A miniprotein binder for Nonomuraea 8-oxo-dGTP diphosphatase

A proline in one loop is the landmark of this site on 8-oxo-dGTP diphosphatase from Nonomuraea: all three helices of the 63-residue starting binder bring side chains up against it. The structures and changes in binding described here all come from computation, and none has been measured.

Target sequence: MKPLLAVSSVVLGDGEVLMVHQRNAADPHPIWGLPGGMVEDGELSDRAAAREVAEECGLKVGPPTRLLAVVQFPVPATLTALYFAFERPRGQDLTPADPDGDVLEAAWVPVGQALARLADFPLAVMREPATACLREPGGPVRYWTWPDGPDGRTMVI

Starting binder: MKLKKITTIEDILKEFRKKVSKKYKENYLKLDNDEFKRVIFSKGLLAEFYEFYKEVLEENKKL

In silico complex, binder last:
């Protein structure tokens, strides 16, 4: 089983964070989350983070300002997720993906409201690192693992 | 007494792929397990997979 690499982006400015409203096959309703996706073969993770923001939101961001978190869990495969911070760019409108795609809309969301939306994720691995990144964007980079599966015990160092 | 069945993650992925291919009318059966695990993450199937995974482990305890 080959390991997988994913990214999530925290684009922050003016007390707001960029979120995407996505329809996932298994969810009864579309959900709001951070922009992100899988890293492609031959692609660096910081480039993937910026690419996913452009694809999902129509937003061109600069290089990430910092790494925020490293997340791993081993089921169904070893997945590593990297969280990157970006500054909110000036003078750009959001252009979400085609409504027939998975991304229905993108928005700048006040951080308090974004935290409430992230709390709705069903799995701890989806919920806890994203929440921490939003609460403490200037904090130390932490390594998060879920050794017993994506909703089992949480380990942070 | 029944022998406990040992099911690999690869076997669990194959069964889950059959289930969700039928449920969502998607052509995931043409994918191998490495391709399908990317779909689990990219199409938001992780929570459903984890429930299925736990169900399989529970069933194995009954064997």
């Amino acid at each position: 089983m080959k390991p997988l690499l994913a990214v999530s982006s925290v684009v922050l400015g003016d007390g707001e964070v960029l979120m995407v409203h996505q329809r996932n096959a298994a969810d009864p309703h579309p959900i709001w989350g951070l922009p992100g996706g899988m890293v492609e073969d031959g692609e660096l993770s910081d480039r993937a983070a910026a690419r996913e923001v452009a694809e999902e939101c129509g937003l061109k961001v600069g290089p990430p300002t910092r790494l925020l978190a490293v997340v791993q869990f081993p089921v169904p495969a070893t997945l590593t997720a990297l969280y990157f911070a970006f500054e909110r760019p000036r003078g750009q409108d959001l252009t979400p993906a085609d409504p027939d795609g998975d991304v229905l809309e993108a928005a700048w969301v006040p951080v308090g409201q974004a935290l409430a939306r992230l709390a709705d994720f069903p799995l701890a691995v989806m919920r806890e690192p994203a929440t921490a990144c939003l609460r403490e964007p200037g904090g130390p980079v932490r390594y998060w693992t879920w050794p017993d599966g994506p909703d089992g015990r949480t380990m942070v160092i | 007494m029944k022998l406990k069945k040992i099911t690999t993650i690869e076997d669990i992925l194959k069964e889950f792929r059959k289930k969700v291919s039928k449920k969502y009318k998607e052509n995931y059966l043409k994918l191998d397990n490495d391709e399908f695990k990317r779909v689990i993450f990219s199409k938001g199937l992780l929570a459903e997979f984890y429930e299925f995974y736990k169900e399989v482990l529970e069933e194995n305890k009954k064997l």

That proline is the target's Pro76, ringed by the binder's Ile9, Ile40, Phe41 and Phe49. Beside it, target residues Leu4, Phe73, Leu79 and Leu123 form a hydrophobic surface that receives the binder's Phe41 and Leu46. Further out, binder Lys43 pairs with target Asp102, and binder Tyr50 lies along the target loop from Asp148 to Asp151.

Variant 1. Leu13Asp, Tyr24Pro, Asn33Leu and Phe41Leu together decrease predicted affinity sharply. In the starting binder, Phe41 on helix 2 sits against the target's Leu4, Phe73, Pro76 and Leu79, while Tyr24 on helix 1 covers target Ala25 and Ala26. The variant cannot be placed reliably, so its contacts are unknown. Both rings are gone, and the new aspartate and proline may also unsettle helix 1.

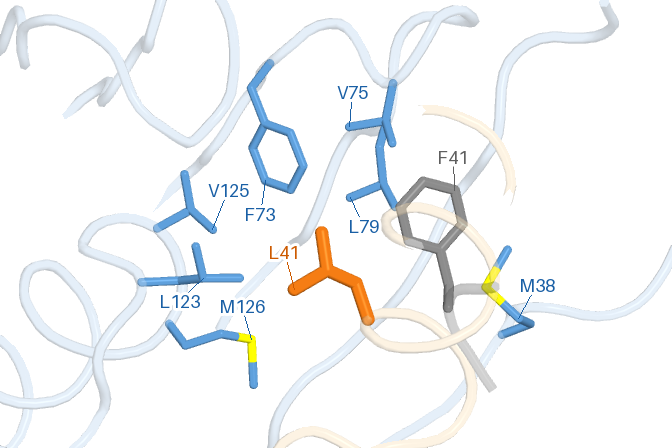
Phe41Leu, with the old side chain in gray, the new one in orange, and target residues including Phe73 and Leu79 in blue. The close-ups each come from a single predicted structure, whose polar contacts are dashed; the discussion ignores those that don't recur across predictions.

Variant 2. Predicted affinity decreases steeply with Leu46Gly and Tyr50Phe, both on helix 3. Glycine removes the side chain that rests on the target's Phe73, Leu123 and Pro150, and phenylalanine lacks the hydroxyl for Tyr50's hydrogen bond to the backbone of target Asp148. With no dependable model of the complex, either loss could be responsible.

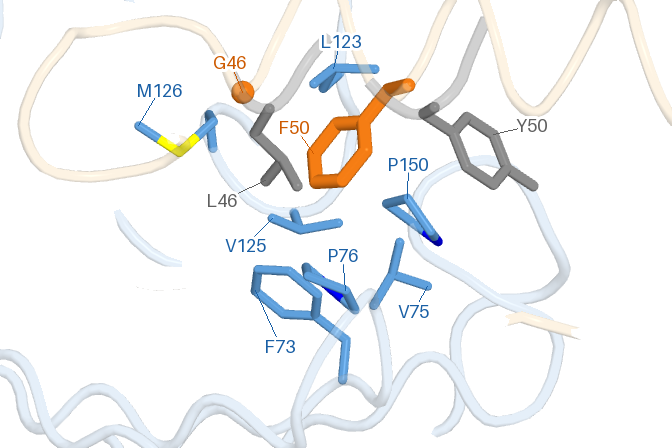
Tyr50Phe and Leu46Gly near the target's Phe73, Leu123 and Pro150.

Variant 3. Leu46Pro with Phe49Leu brings a large decrease in predicted affinity. The swaps alter the residues touching target Phe73 and Pro76, respectively, and no convincing binding mode remains. Proline cannot donate a backbone hydrogen bond, so it may distort helix 3 as well as fitting the surface poorly.

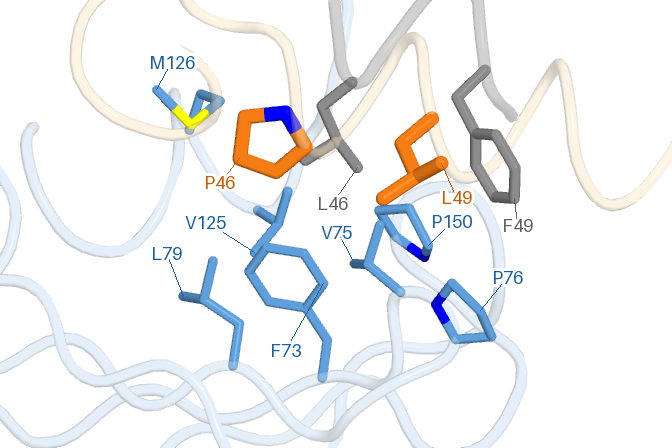
Leu46Pro and Phe49Leu beside target Phe73, Val75 and Pro76.

Variant 4. With Phe41Met and Leu46Arg, predicted affinity decreases greatly. Both original side chains lean on the target's Phe73, and where their replacements lie is uncertain. Methionine is at least nonpolar, whereas arginine would bring a charge onto a greasy surface, probably at a high cost in shedding its water.

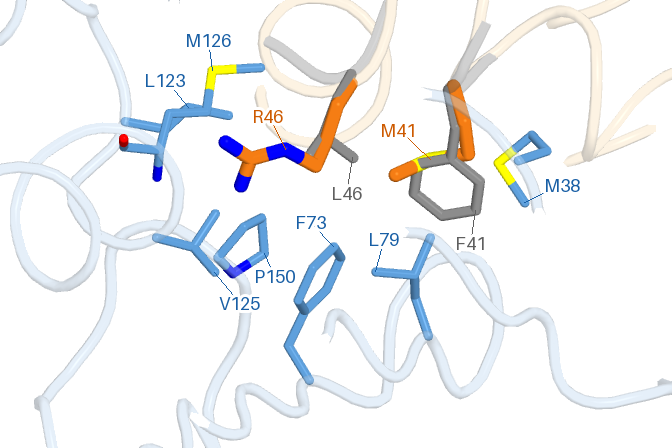
Phe41Met and Leu46Arg, overlaid on the earlier pose, with target Phe73, Leu79 and Leu123.

Variant 5. Combining Asp34Glu, Lys37Leu, Tyr50Lys and Tyr53Met decreases predicted affinity by a wide margin. Beforehand, binder Lys37 touches target Met1 and Ala77, Tyr50 follows the target's Asp148 loop, and Tyr53 meets target Val75. Stripping two aromatic rings from helix 3 is a plausible cause, though there is no trustworthy structure to check it against.

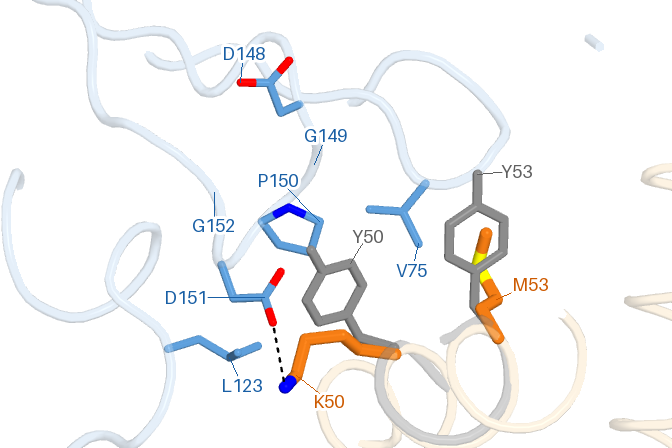
Tyr50Lys and Tyr53Met by target Val75 and the Asp148 to Gly152 stretch.

Variant 6. A large decrease in predicted affinity follows Lys37Ala, Phe41Thr, Gly44Phe and Phe49Lys. Two phenylalanines that flank target Pro76 become polar, and the binder loses its defined placement. Its Gly44, which only grazes target Asn24 and Ala26, forms the turn between helices 2 and 3, where a bulky residue may be hard to accommodate.

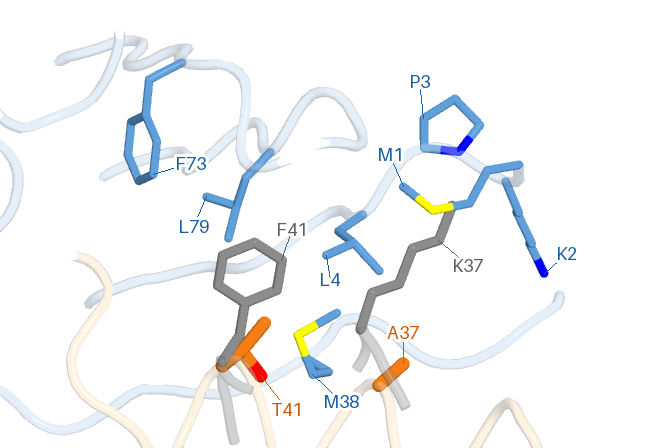
Phe41Thr and Lys37Ala with the target's Met1, Leu4, Phe73 and Leu79.

Variant 7. Phe41Leu, Leu45Ala, Leu46Arg and Glu48Ala decrease predicted affinity severely. Binder Leu45 and Glu48 originally lie at the edge of the site, by target Ala26, while positions 41 and 46 cover its hydrophobic middle. The new arrangement is unresolved, but as in variant 4, an arginine facing target Phe73 and Leu123 is a reasonable suspect.

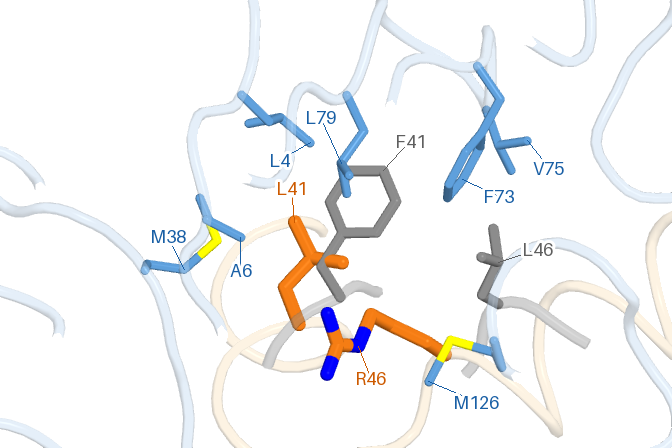
Phe41Leu and Leu46Arg among target Leu4, Met38, Phe73 and Leu79.

Variant 8. For Lys43Trp plus Ala47Glu, the decrease in predicted affinity is large. Tryptophan cannot reproduce the salt bridge from binder Lys43 to target Asp102, and glutamate puts a charge where a methyl group meets target Leu123. Either mismatch might explain why the binder finds no clear seat.

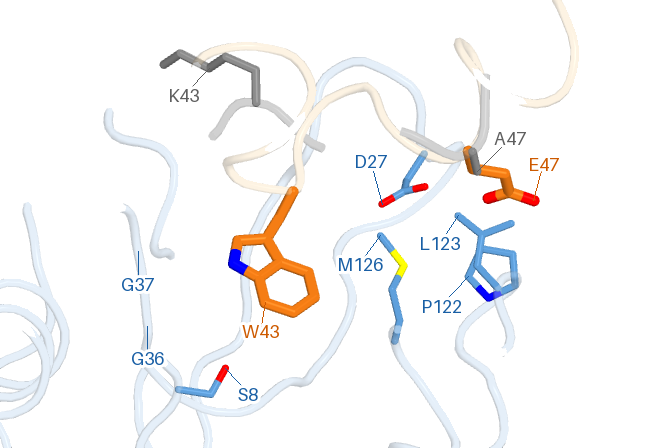
Lys43Trp and Ala47Glu, superposed on the earlier pose, near target Pro122, Leu123 and Met126.

Variant 9. Leu45Val, Leu46Phe, Glu48Ile and Phe49Leu, all on helix 3, strongly decrease predicted affinity. The original residues span the target from Ala26 to Phe73 and Pro76, but the new ones cannot be located with confidence. Every replacement is nonpolar, which suggests that shape or helix stability matters here beyond hydrophobicity alone.

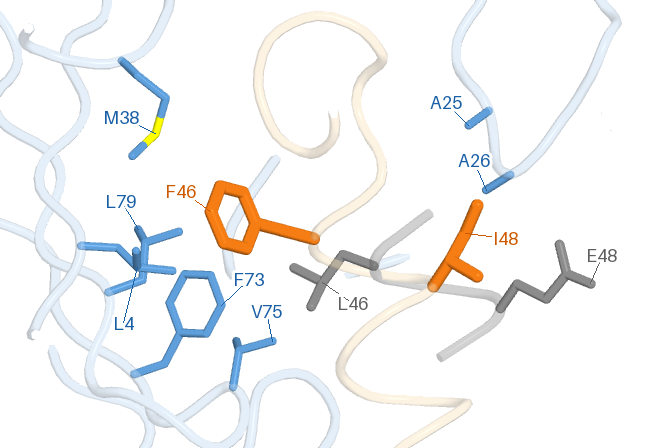
Leu46Phe and Glu48Ile with target Ala25, Ala26 and Phe73.

Variant 10. Lys37Trp and Glu48Gly increase predicted affinity. Where the lysine on helix 2 touches target Met1 and Ala77, tryptophan reaches Leu4, Phe73, Pro76, Ala77 and Leu79. Binder Gly48 gives up the contact with target Ala26, so the broad indole on the hydrophobic surface is the likelier benefit, although the swaps are not tested separately. Its neighbors adjust: binder Phe41 leaves target Leu4 and Phe73, Ile40 leaves Pro76 as Leu13 settles against it, and Asp34 gains a hydrogen bond to the backbone of target Lys2. Both swaps are carried forward.

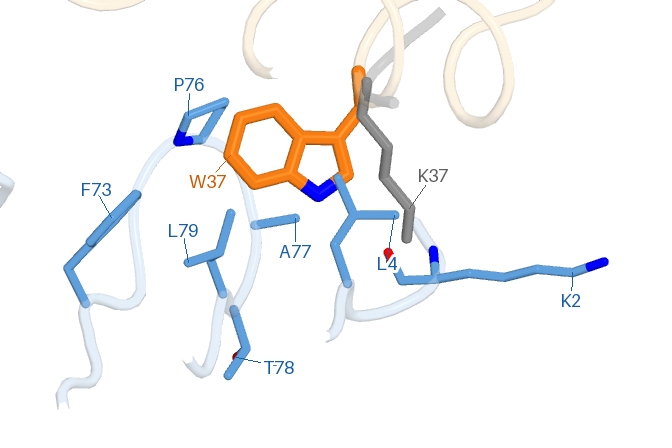
Lys37Trp beside the target's Leu4, Phe73, Pro76, Ala77 and Leu79.

Variant 11. Added to the best design so far, Ile9Tyr and Lys43Ser decrease predicted affinity sharply. Binder Ile9 had rested on target Met1 and Pro76, while Lys43 had a salt bridge to target Asp102 and a backbone hydrogen bond to Ala25. No reliable complex emerges. Serine cannot supply the charge, and tyrosine may be too large for its slot.

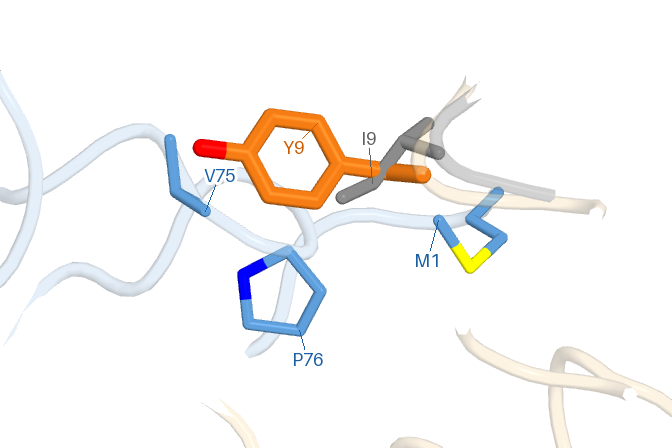
Ile9Tyr, laid over the earlier pose, with target Met1, Val75 and Pro76.

Variant 12. Predicted affinity decreases greatly with Phe41Tyr, Leu46Phe, Tyr53Phe and Lys54Arg. In the best design so far, Phe41 faces target Ala6, Met38 and Leu79, Tyr53 touches Val75, and Lys54 pairs with Asp151. These conservative swaps leave the binding geometry undetermined. A buried hydroxyl at position 41 or extra bulk against target Phe73 at position 46 could be the trouble.

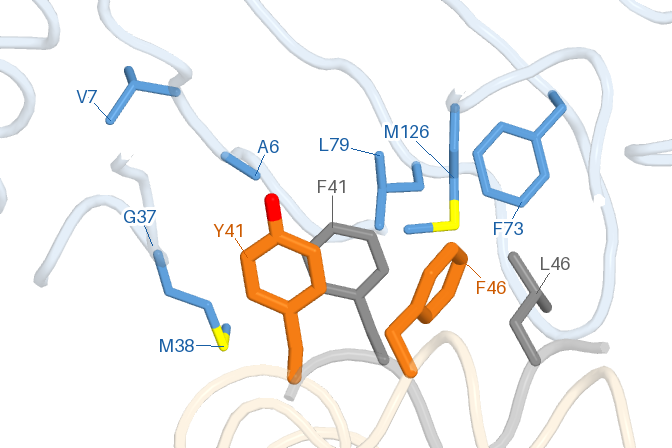
Phe41Tyr and Leu46Phe amid target Ala6, Met38, Phe73 and Leu79.

Variant 13. Phe41Leu, Gly44Tyr, Leu46Ile and Tyr50Arg produce a steep decrease in predicted affinity. They reshape the contacts with target Leu79 and Phe73, remove the ring beside target Pro150, and again put bulk in the binder's turn. Without a credible model of the bound variant, these effects cannot be separated.

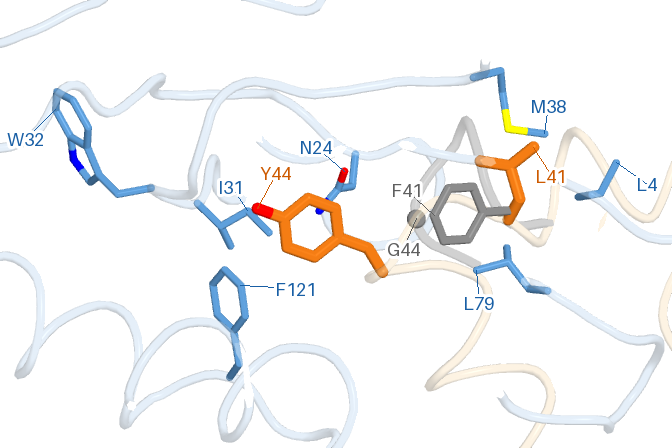
Phe41Leu and Gly44Tyr, overlaid on the earlier pose, near target Asn24, Met38 and Leu79.

Variant 14. With Asn33Trp, Lys43His, Gly44Arg and Leu45Val, predicted affinity decreases heavily. Binder Asn33 and Leu45 had touched target Met1 and Ala26, respectively, and the new contacts cannot be assigned. Histidine, shorter and mostly neutral, is probably a poor substitute for lysine opposite target Asp102, and the turn may miss the flexibility of glycine.

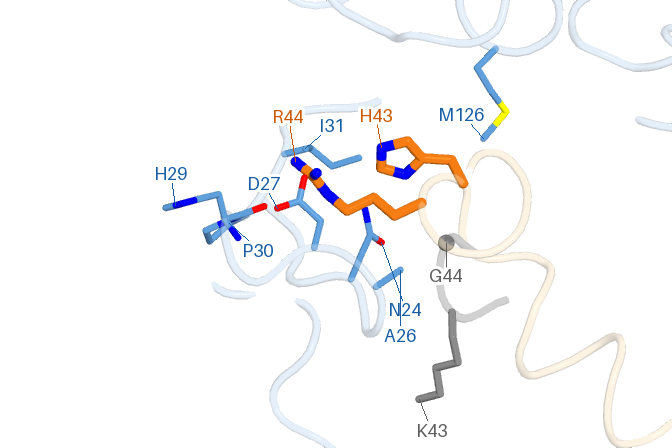
Lys43His and Gly44Arg, set onto the earlier pose, by target Asn24, Ala26 and Asp27.

Variant 15. Predicted affinity increases with Ile9Val, Asp11Gly, Phe41Ile and Tyr50Trp. Binder Val9 keeps target Pro76 but releases Met1, and position 11 has no lasting contact either way. Ile41 meets target Leu4, Met38 and Leu79, so a ring is dispensable there, at least alongside Trp37. Trp50 loses the hydrogen bond to target Asp148 but adds Leu123 and Gly149 to the contacts with Pro150 and Asp151. Binder Lys43 also loses its backbone bond to target Ala25, and Lys54 its salt bridge to Asp151, suggesting that better packing can outweigh some polar links. All four swaps are kept.

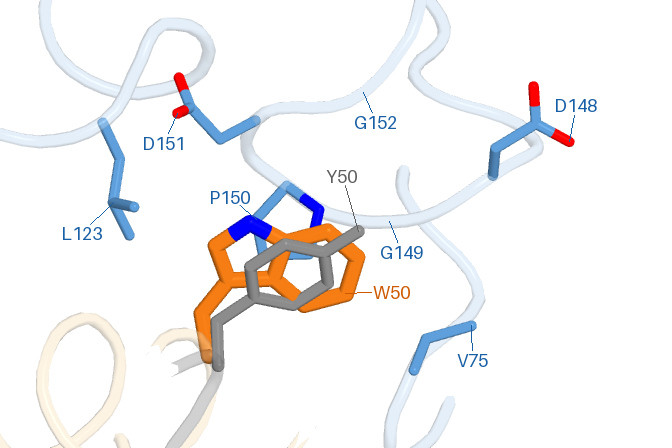
Tyr50Trp with target Leu123 and the Asp148 to Gly152 stretch.

Variant 16. Leu13Phe, Lys19Ile, Val20Ala and Ser42Glu give an increase in predicted affinity. Phe13 on helix 1 offers a larger face to the same target residues as leucine, Met1 and Pro76, and binder Trp37 now reaches Met1 too. Glu42 lies against target Met38, which serine only brushed, though it comes near the like charge of target Glu40. Positions 19 and 20 stay off the interface. The added packing may explain the gain, but no swap is isolated, and all four go forward.

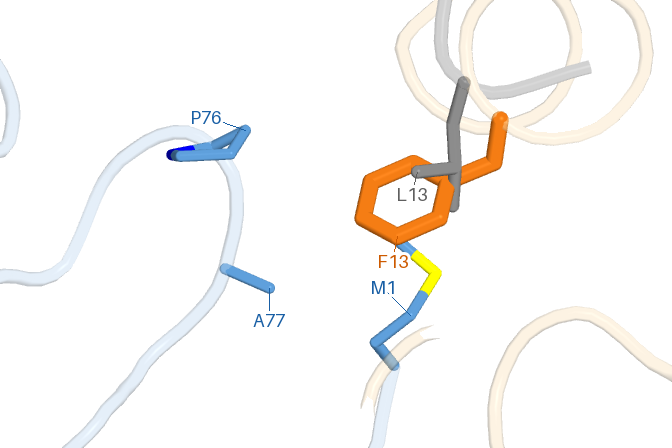
Leu13Phe next to the target's Met1, Pro76 and Ala77.

Variant 17. Phe13Leu, Lys18Arg, Asp34Ser and Trp37Gln decrease predicted affinity drastically. Binder Gln37 touches target Met1 and hydrogen-bonds to the Ala77 backbone, but it abandons the tryptophan's packing with Leu4, Phe73 and Pro76 and its bond to the Thr78 backbone. Ser34 loses the hydrogen bond to target Lys2, Leu13 only skims Met1, and position 18 remains out of contact. New contacts from helix 3 to target Val75 and Asp151 do not compensate. Losing the indole probably matters most, consistent with variant 10.

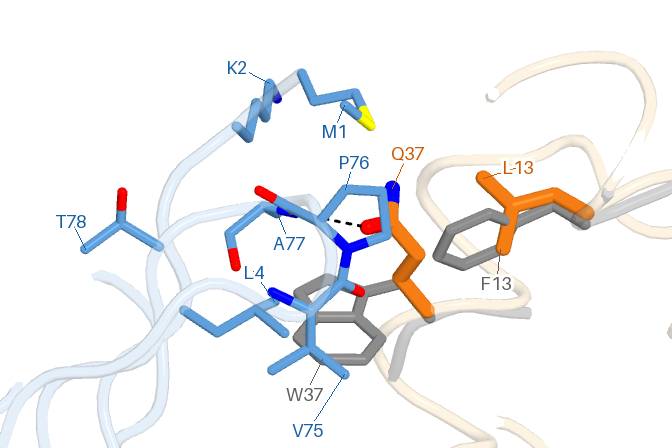
Trp37Gln and Phe13Leu with target Met1, Leu4, Pro76, Ala77 and Thr78.

Variant 18. Lys4Pro and Ile40Val leave predicted affinity essentially unchanged. Neither binder position, one in a loop and the other on helix 2, holds a steady contact with the target before or after. Binder Phe49 picks up target Val75 without evident benefit, and the swaps are not kept.

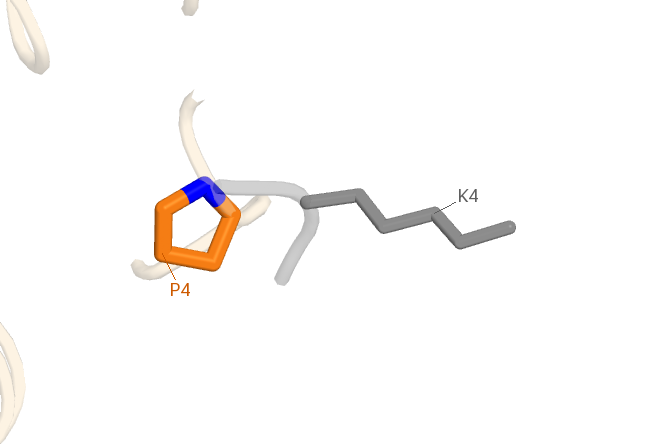
Lys4Pro on the binder, with no target residue near enough to draw.

The best design overall is variant 16, with a confidently modelled interface and a predicted affinity far above that of the start. It carries Ile9Val, Asp11Gly, Leu13Phe, Lys19Ile, Val20Ala, Lys37Trp, Phe41Ile, Ser42Glu, Glu48Gly and Tyr50Trp.

Final binder: MKLKKITTVEGIFKEFRKIASKKYKENYLKLDNDEFWRVIIEKGLLAGFWEFYKEVLEENKKL

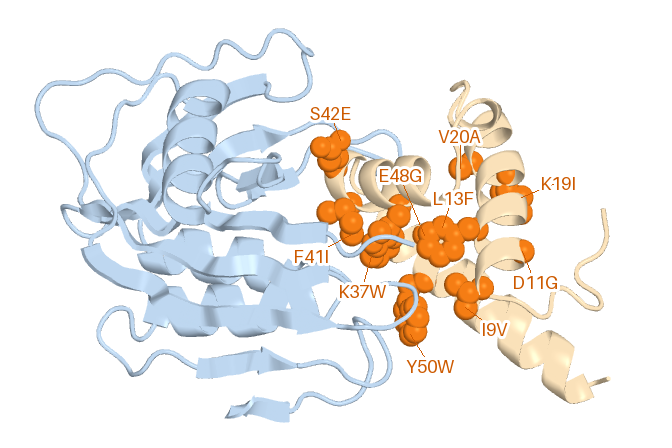
The whole final complex, with the target pale blue, the binder pale orange, and side chains that differ from the start as orange spheres.

The predictions favor a binder that surrounds the target's Pro76 with aromatic side chains and covers the hydrophobic surface next to it. Binder Trp37 does both, and Phe13, Phe49, Trp50 and Tyr53 complete the collar, with Trp50 extending to target Gly149 and Pro150. Aliphatic residues suit the rest of that surface: binder Ile41 against target Leu4 and Leu79, and binder Leu46 against target Phe73, Leu123 and Pro150. At the rim, the favored design links its Asp34 to the backbone of target Lys2, its Arg38 to Glu40, and its Lys43 to Asp102.

What to avoid is less certain, because every swap comes in company. The predictions disfavor variants that replace Leu46 or Phe49, even with other hydrophobic residues, that remove the lysine at 43, or that put a large side chain in place of Gly44. They likewise weigh against trading Trp37 for glutamine and against placing charges at binder positions 46, 47, 49 and 50, which face largely nonpolar parts of the target.